# Side-chain swaps in a nanobody against a bacterial glycogen-binding domain

A site built from β-strands and their neighbouring loops poses a mixed chemical problem. A binder has to cover nonpolar side chains while finding partners for the charges and backbone groups that it takes away from water. Here the site belonged to a bacterial AMP-activated protein kinase glycogen-binding domain-containing protein, and the binder was a 120-residue nanobody (VHH).

Target sequence: MSATAVKRKRVKFELNADEDNTVYVAGSFNDWNPKKNKLKFKDGIFATSVLLPRGRYEYKFVVNDTWCVDPDCEEWAPNEMGSLNSIKTVE

Starting nanobody: QVQLVESGGGMVQPGGSLRLSCAASGFPFSIFAMSWVRRAPGKGPEWVSTIRGDGTYTSYADSVKGRFTISRDNAKNTLYLQMNSLKPEDTALYYCATEGPYGKDGFQHWGQGTQVTVSS

The predicted pose of the binder on its target:
Amino acid sequence: MSATAVKRKRVKFELNADEDNTVYVAGSFNDWNPKKNKLKFKDGIFATSVLLPRGRYEYKFVVNDTWCVDPDCEEWAPNEMGSLNSIKTVE
Amino acid sequence: QVQLVESGGGMVQPGGSLRLSCAASGFPFSIFAMSWVRRAPGKGPEWVSTIRGDGTYTSYADSVKGRFTISRDNAKNTLYLQMNSLKPEDTALYYCATEGPYGKDGFQHWGQGTQVTVSS
């Protein structure tokens, strides 16, 4: 195992919603902070990018302060609280 | 303002069927996963079923698999639960709910519920 570098990948989060919404992404990569990673509306879609090392991350979108699994999903898993988290695997 | 209003509950014999509805407003319903949750007398909330925004993925608690079917009509902002082969242990107050924040128990928004009673 190389200990000299950890490669980060540019990971895109996208949500198809009307422009008049306010959208953030929260997940294991940002301590589940619903105000840290805001998506910007451009070319008909909300998007942002985060530099992440390889790994498995859980996340949700926050749309107008209401929590929302990624509707375009990848994988999802139940969390310990009885709700769902979306899964992003960075390879 | 998120609003969720459940309806369609009632009394039914064991083996019977009911269809629950949940009218939703105040949020872009079609992108949100929605769940049914139930509370039996004297018990805490029990997750029943979840459906994704576009309706392409559903999941069920083991206790209801094969008997209950979750569905949605995004044009009418309505969530449904078809309950077949009902048993006395299905007796509960049934809620529709939106996802909750990570690190909090339960779901973020839910209504007042609709009562389902299964008895002879």
């Amino acid at each position: 195992m190389s200990a000299t570098a950890v490669k980060r990948k540019r990971v895109k989060f996208e949500l198809n919603a009307d422009e008049d919404n306010t959208v953030y992404v929260a997940g294991s990569f940002n301590d589940w902070n619903p105000k840290k990673n805001k998506l910007k509306f451009k070319d008909g879609i909300f998007a942002t990018s985060v530099l992440l090392p390889r790994g498995r991350y859980e996340y949700k979108f926050v749309v107008n302060d209401t929590w929302c699994v990624d509707p375009d999903c990848e994988e999802w898993a139940p969390n310990e609280m009885g709700s769902l988290n979306s899964i992003k695997t960075v390879e | 303002q998120v609003q969720l209003v459940e309806s369609g509950g009632g009394m039914v014999q064991p083996g019977g069927s009911l269809r629950l509805s949940c009218a939703a407003s105040g949020f872009p319903f079609s992108i949100f996963a929605m769940s049914w949750v139930r509370r039996a007398p004297g018990k805490g909330p029990e997750w029943v079923s979840t459906i994704r925004g576009d309706g392409t993925y559903t999941s069920y608690a083991d206790s209801v698999k094969g008997r209950f079917t979750i569905s949605r009509d995004n044009a009418k902002n309505t969530l449904y639960l078809q309950m077949n082969s009902l048993k006395p242990e299905d007796t509960a107050l049934y809620y529709c709910a939106t996802e909750g924040p990570y690190g909090k128990d339960g779901f973020q928004h839910w209504g007042q519920g609709t009562q389902v009673t299964v008895s002879s």

All structures and outcomes below were computed, and none was checked by experiment. Each mutant was compared with the baseline, meaning the best design up to that point, and its swaps were carried forward only if it ranked higher. Swaps always refer to the nanobody, and numbering runs sequentially along each chain instead of following an antibody scheme.

## 1. F32Q

F32Q yielded a binder predicted to grip the target less firmly than the baseline. In CDR1, F32 had rested against the target's V63, T66 and C68, whereas the glutamine mutant could not be placed reliably. A flexible polar amide was probably a poor substitute for a phenyl ring on this largely nonpolar strand surface.

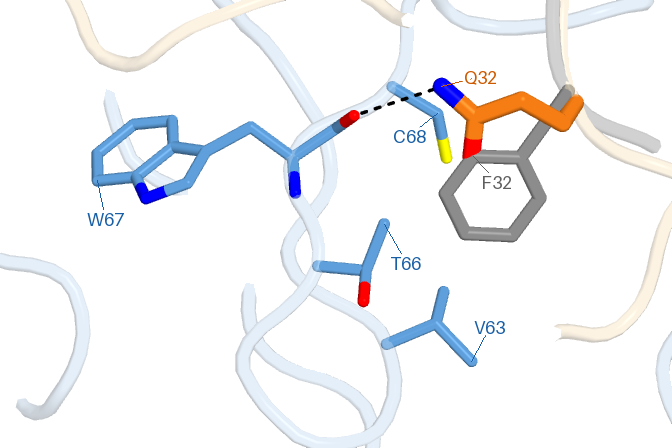
F32Q beside target V63, T66, W67 and C68, with the old side chain gray, the new one orange and target residues blue. The close-ups each come from a single predicted structure, whose polar contacts are dashed; the discussion ignores those that don't recur across predictions.

## 2. Y102F

Y102F made predicted binding little different. Either ring at this CDR3 position lay against the target's W32, suggesting that the tyrosine hydroxyl contributed little. The nanobody's R52 also picked up a contact with target W76, but the baseline stayed as it was.

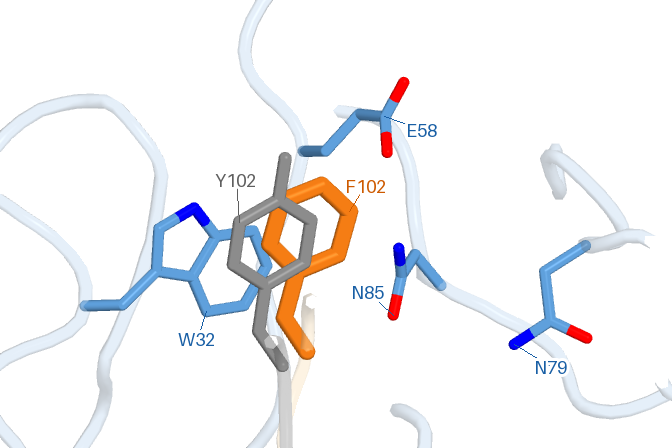
Y102F with target W32, E58, N79 and N85.

## 3. K104G

K104G kept modelled affinity near the baseline. This CDR3 lysine had made no lasting contact with the target, and glycine only grazed target N79, so the long charged side chain seemed dispensable. Nanobody R52 again met target W76, and the swap was not kept.

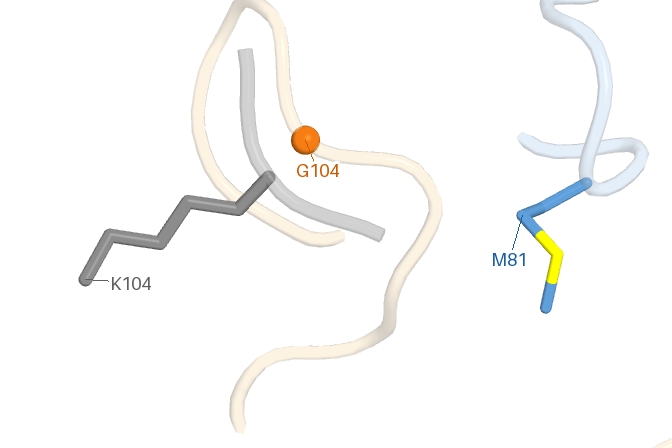
K104G near target M81.

## 4. Q108I

With Q108I, the nanobody was predicted to bind far worse. Q108, in CDR3, had hydrogen-bonded to the backbone of the target's D65 and W67 while leaning on T66 between them. The mutant had no dependable binding pose, plausibly because a hydrocarbon side chain cannot supply those bonds.

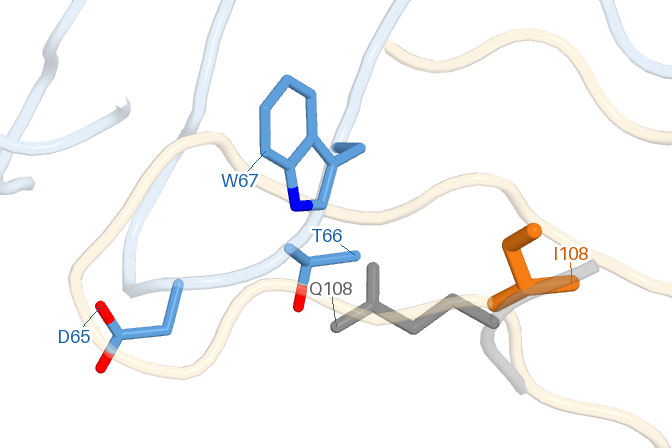
Q108I laid onto the earlier design's pose, with target D65, T66 and W67.

## 5. F32S

The F32S mutant had far lower predicted affinity than the baseline. With the ring that had covered target V63, T66 and C68 removed, the nanobody's placement became uncertain. Serine is small as well as polar, which may explain why it cost more than glutamine did.

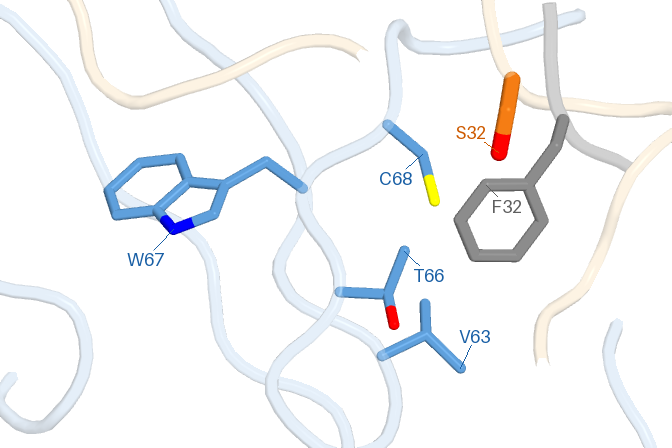
F32S with target V63, T66, W67 and C68.

## 6. Q108N

Q108N gave a binder expected to hold the target far less firmly than the baseline. No convincing complex emerged, although asparagine retains the amide that had bonded to the backbone of target D65 and W67. It is one methylene shorter, so this result and Q108I together suggested that the position needed both reach and hydrogen-bonding ability.

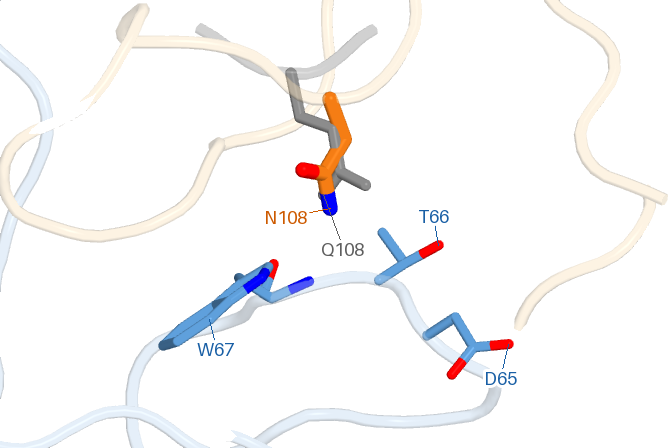
Q108N with target D65, T66 and W67.

## 7. F107Q

F107Q left computed binding about the same. The CDR3 phenylalanine had sat against target G82, while glutamine merely brushed target M81. Elsewhere, nanobody R52 gained contact with target W76, and nanobody E99 lost its packing against target L84. The ring appeared inessential, but with no gain from replacing it, F107 stayed.

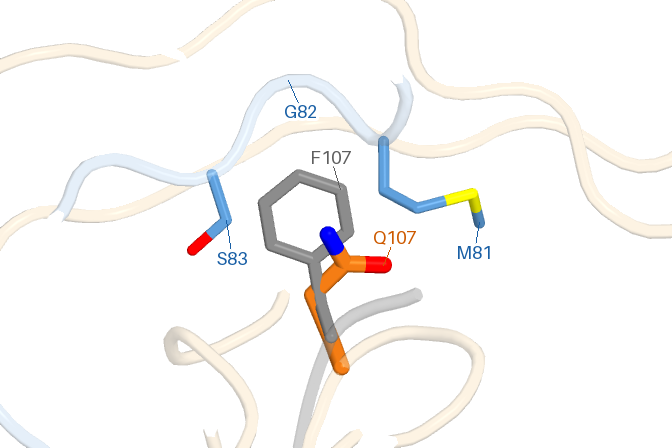
F107Q with target M81, G82 and S83.

## 8. G53A

G53A made predicted binding much stronger. The CDR2 glycine had no persistent target contact, and alanine only just reached target P71. Other nanobody residues gained partners: I31 met target C68, R52 met target W76, and H109 hydrogen-bonded to target T66. Nanobody E99 lost its packing on target L84.

So light a touch on P71 hardly explained the gain, and the R52 contact had also appeared in neutral mutants. Alanine restricts the backbone more than glycine does, so it may have steadied CDR2 and helped the whole interface settle. G53A entered the baseline.

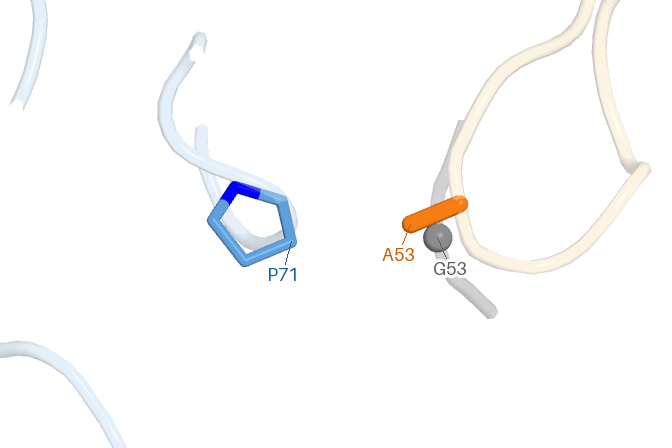
G53A beside target P71.

## 9. E99W

Relative to the new baseline, E99W sharply lowered predicted affinity. In CDR3, E99 had formed a salt bridge with the target's K60 and hydrogen bonds to its S83 and the backbone of its L84. Tryptophan instead lay along target M81, G82 and S83. That packing apparently could not make up for losing a carboxylate matched to both a positive charge and nearby hydrogen-bond donors.

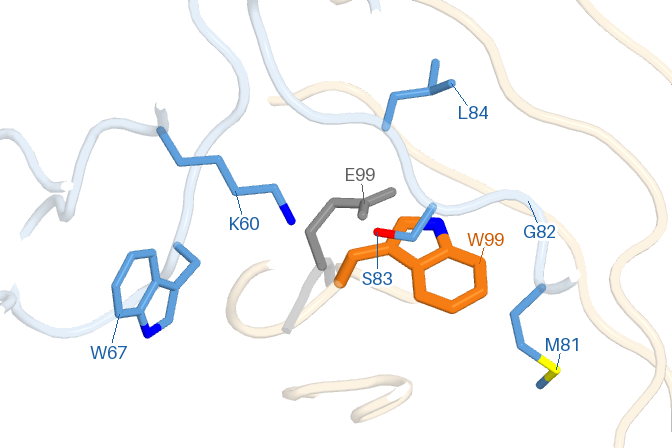
E99W with target K60, W67, M81, G82, S83 and L84.

## 10. A53L, P101S and Y102M

With A53L, P101S and Y102M together, the nanobody ended up binding far worse in the prediction. Beforehand, A53 in CDR2 had skimmed target P71, while in CDR3 P101 had rested on target W67 and Y102 on target W32 and N85. The mutant's pose was too uncertain to assign new contacts. Crowding at 53, a looser loop at 101 and a lost ring at 102 were all possible causes, and none could be singled out.

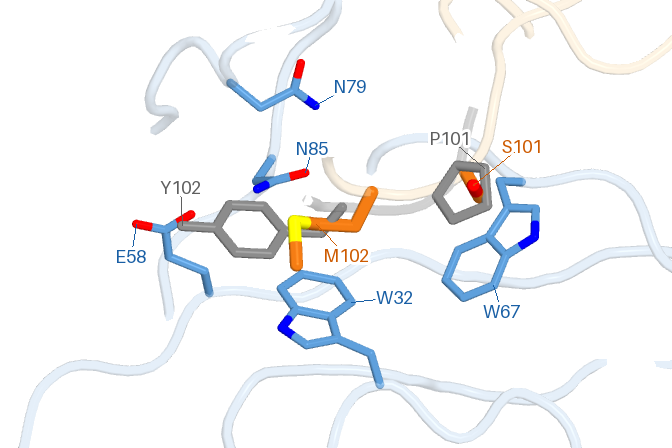
Y102M and P101S with target W32, E58, W67, N79 and N85.

## 11. F32Y

Computed affinity for the F32Y mutant was far below the baseline. Tyrosine kept the phenylalanine's packing on target T66 and C68, lost that on V63, and hydrogen-bonded to the backbone of target V63 and T66. Nanobody A53 also pressed more closely on target P71. The new bonds looked favorable, so the contacts alone did not account for the drop. The hydroxyl may have displaced the ring or been costly to bury.

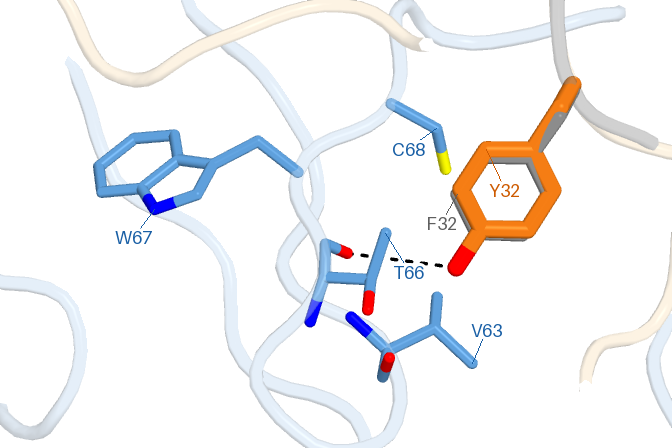
F32Y with target V63, T66, W67 and C68.

## 12. P101I

P101I produced a binder with a weaker predicted grip than the baseline. Isoleucine contacted target W67, as proline had, but contacts shifted elsewhere. Nanobody Y102 exchanged target N85 for W67, and target C68 lost nanobody I31 while gaining E99. Proline's value therefore probably lay partly in holding the shape of CDR3, which another nonpolar side chain would not reproduce.

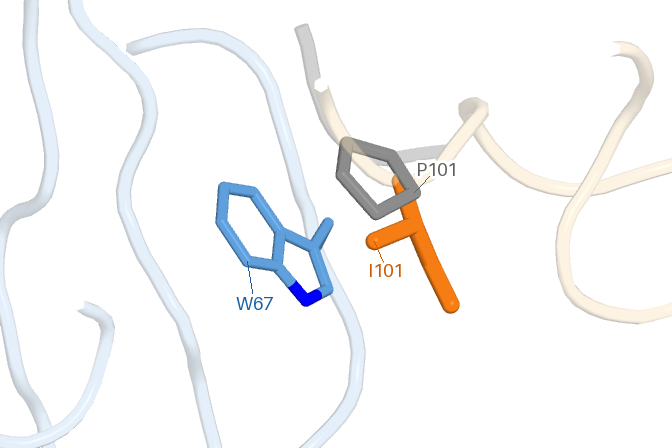
P101I beside target W67.

## 13. R52F, Y102P and F107Y

R52F, Y102P and F107Y together made modelled binding stronger. In CDR2, R52 had hydrogen-bonded to the backbone of target P71 and C73 and touched W76. Phenylalanine gave up those bonds and lay against target W76 and L84, a nonpolar pair well suited to an aromatic ring.

In CDR3, P102 contacted the target tryptophans W32 and W67, where tyrosine had contacted W32 and N85; proline rings often sit well on aromatic faces. Y107 hydrogen-bonded to the backbone of target M81, a residue that F107 had only grazed in this baseline. All three swaps were carried forward, with their separate contributions unresolved.

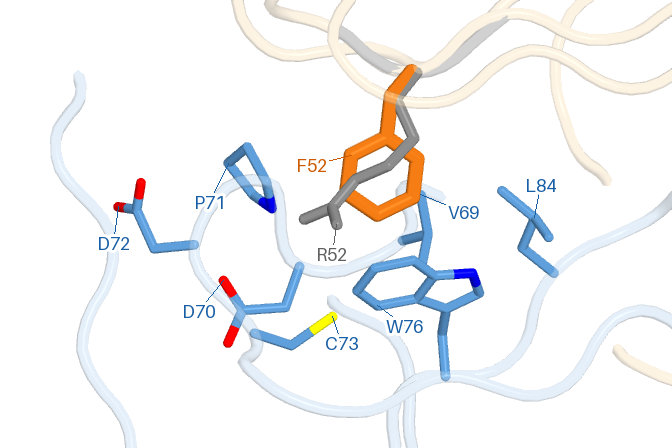
R52F with target V69, P71, C73, W76 and L84 among the residues drawn.

## 14. P102V

Against the updated baseline, P102V greatly reduced predicted affinity. Valine kept the contact with target W32 but touched target K60 in place of W67, and nanobody F52 gained target V69. Losing proline may have changed the CDR3 turn as well as its fit against the tryptophans. This supported proline over valine without showing that Y102P had driven the preceding gain.

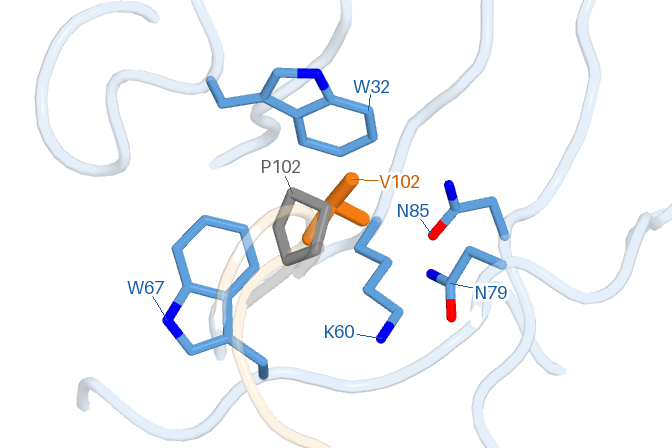
P102V with target W32, K60, W67, N79 and N85.

## 15. G100E

As for G100E, the nanobody was expected to bind far worse. The backbone of G100, in CDR3, had hydrogen-bonded to target K60. Glutamate lost that bond and made only glancing contact with target K60 and S83, although nanobody F52 gained target V69 and nanobody P102 gained target K60. One likely cost was a second negative charge beside the nanobody's E99, with no salt bridge of its own.

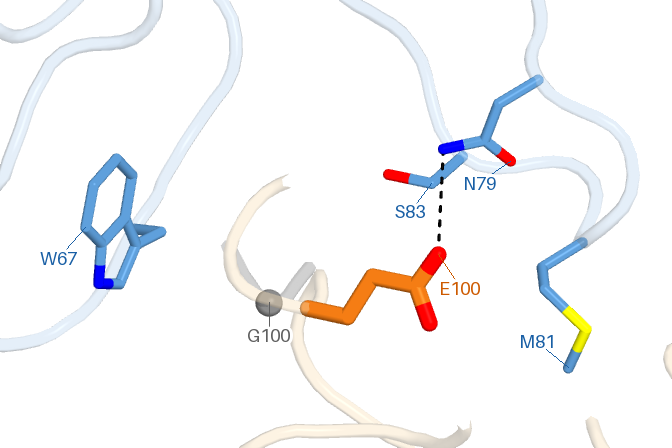
G100E with target W67, N79, M81 and S83.

## 16. G100Q

The G100Q mutant had higher predicted affinity than the baseline. Glutamine also gave up glycine's bond to target K60, but it hydrogen-bonded to target N79, lay against M81 and bonded to S83 through its own backbone. Nanobody T98 gained contact with target T66, while nanobody E99 traded packing on target S83 for a hydrogen bond to the backbone of target V69.

Glutamine and glutamate are nearly the same size, so the contrast pointed to a preference for a neutral amide, which can donate hydrogen bonds as well as accept them. G100Q joined the baseline.

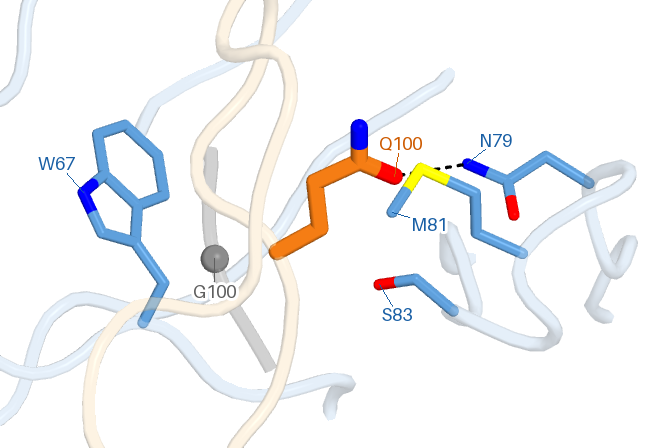
G100Q with target W67, N79, M81 and S83.

## 17. A53V

A53V yielded a binder modelled to grip far less firmly than the baseline. Valine made fuller contact with target P71 than alanine had, but nanobody E99 lost its hydrogen bond to the backbone of target L84. The branched side chain may have nudged the nanobody out of position. Taken with G53A, this suggested room for a methyl group and little more.

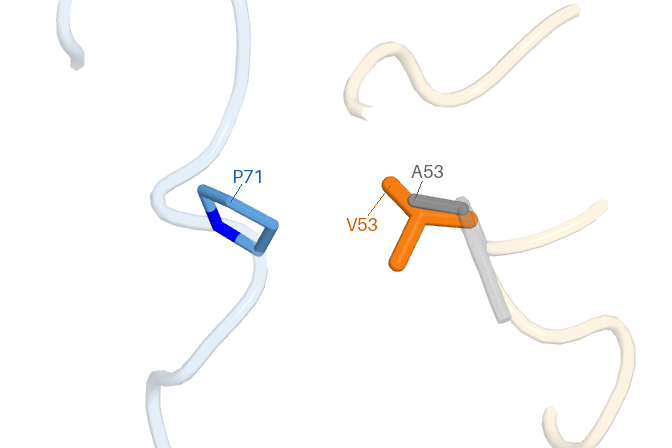
A53V beside target P71.

## 18. Y57V

Y57V lowered predicted affinity far below the baseline. The CDR2 tyrosine had spanned target W76 and L84, whereas valine reached only W76. The bond from nanobody E99 to the target's L84 backbone disappeared here too. A broad ring probably covered this patch better and helped keep the adjoining polar contacts aligned.

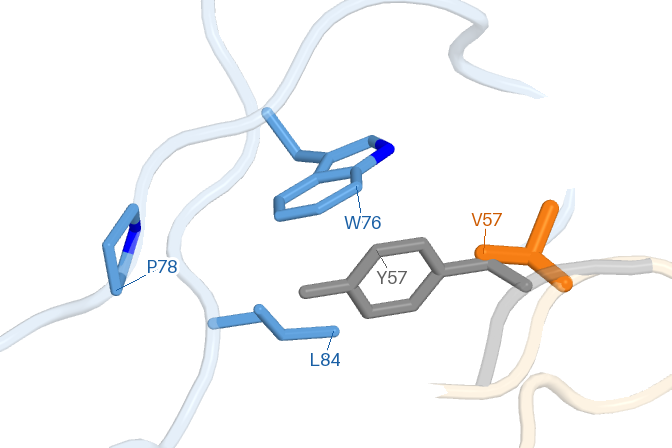
Y57V with target W76, P78 and L84.

## The best-ranked design

Mutant 16 ranked highest, with far better predicted binding than the starting nanobody. It carried R52F, G53A, G100Q, Y102P and F107Y, and its interface was modelled with confidence.

Final nanobody: QVQLVESGGGMVQPGGSLRLSCAASGFPFSIFAMSWVRRAPGKGPEWVSTIFADGTYTSYADSVKGRFTISRDNAKNTLYLQMNSLKPEDTALYYCATEQPPGKDGYQHWGQGTQVTVSS

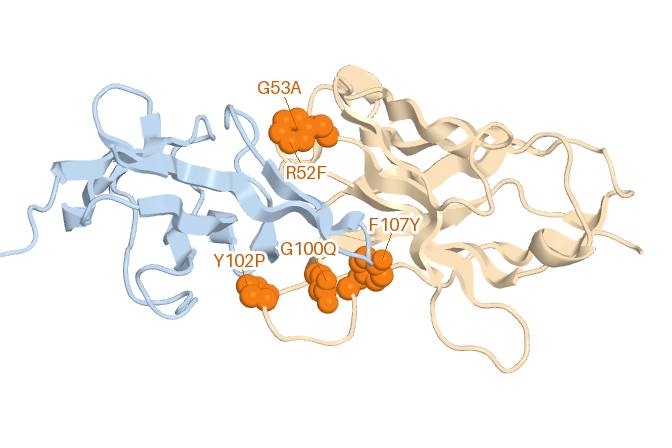
The whole final complex, with the target pale blue, the nanobody pale orange and side chains that differ from the start as orange spheres.

## What the predictions favored

The predictions favored closely matched polar side chains in CDR3. Glutamate at nanobody position 99 paired with target K60 and hydrogen-bonded to nearby groups. Neutral glutamine at 100 engaged target N79, and glutamine at 108 had the length to reach the backbone of target D65 and W67.

Around these, they favored rings on nonpolar surfaces: phenylalanine at 32 over target V63, T66 and C68, tyrosine at 57 over target W76 and L84, and prolines at 101 and 102 against the target's W67 and W32. Phenylalanine at 52 and tyrosine at 107 fitted this interface, although neither swap was assessed alone. Alanine was the preferred residue at 53, while 104 and 107 tolerated the single swaps tried.

The changes to avoid were added polarity at 32, a branched side chain at 53, a smaller residue at 57, loss of the carboxylate at 99, an extra one at 100, branched replacements for the prolines, and a shorter or nonpolar side chain at 108. A new hydrogen bond or closer contact did not by itself improve predicted binding, and was best judged alongside what the rest of the interface lost.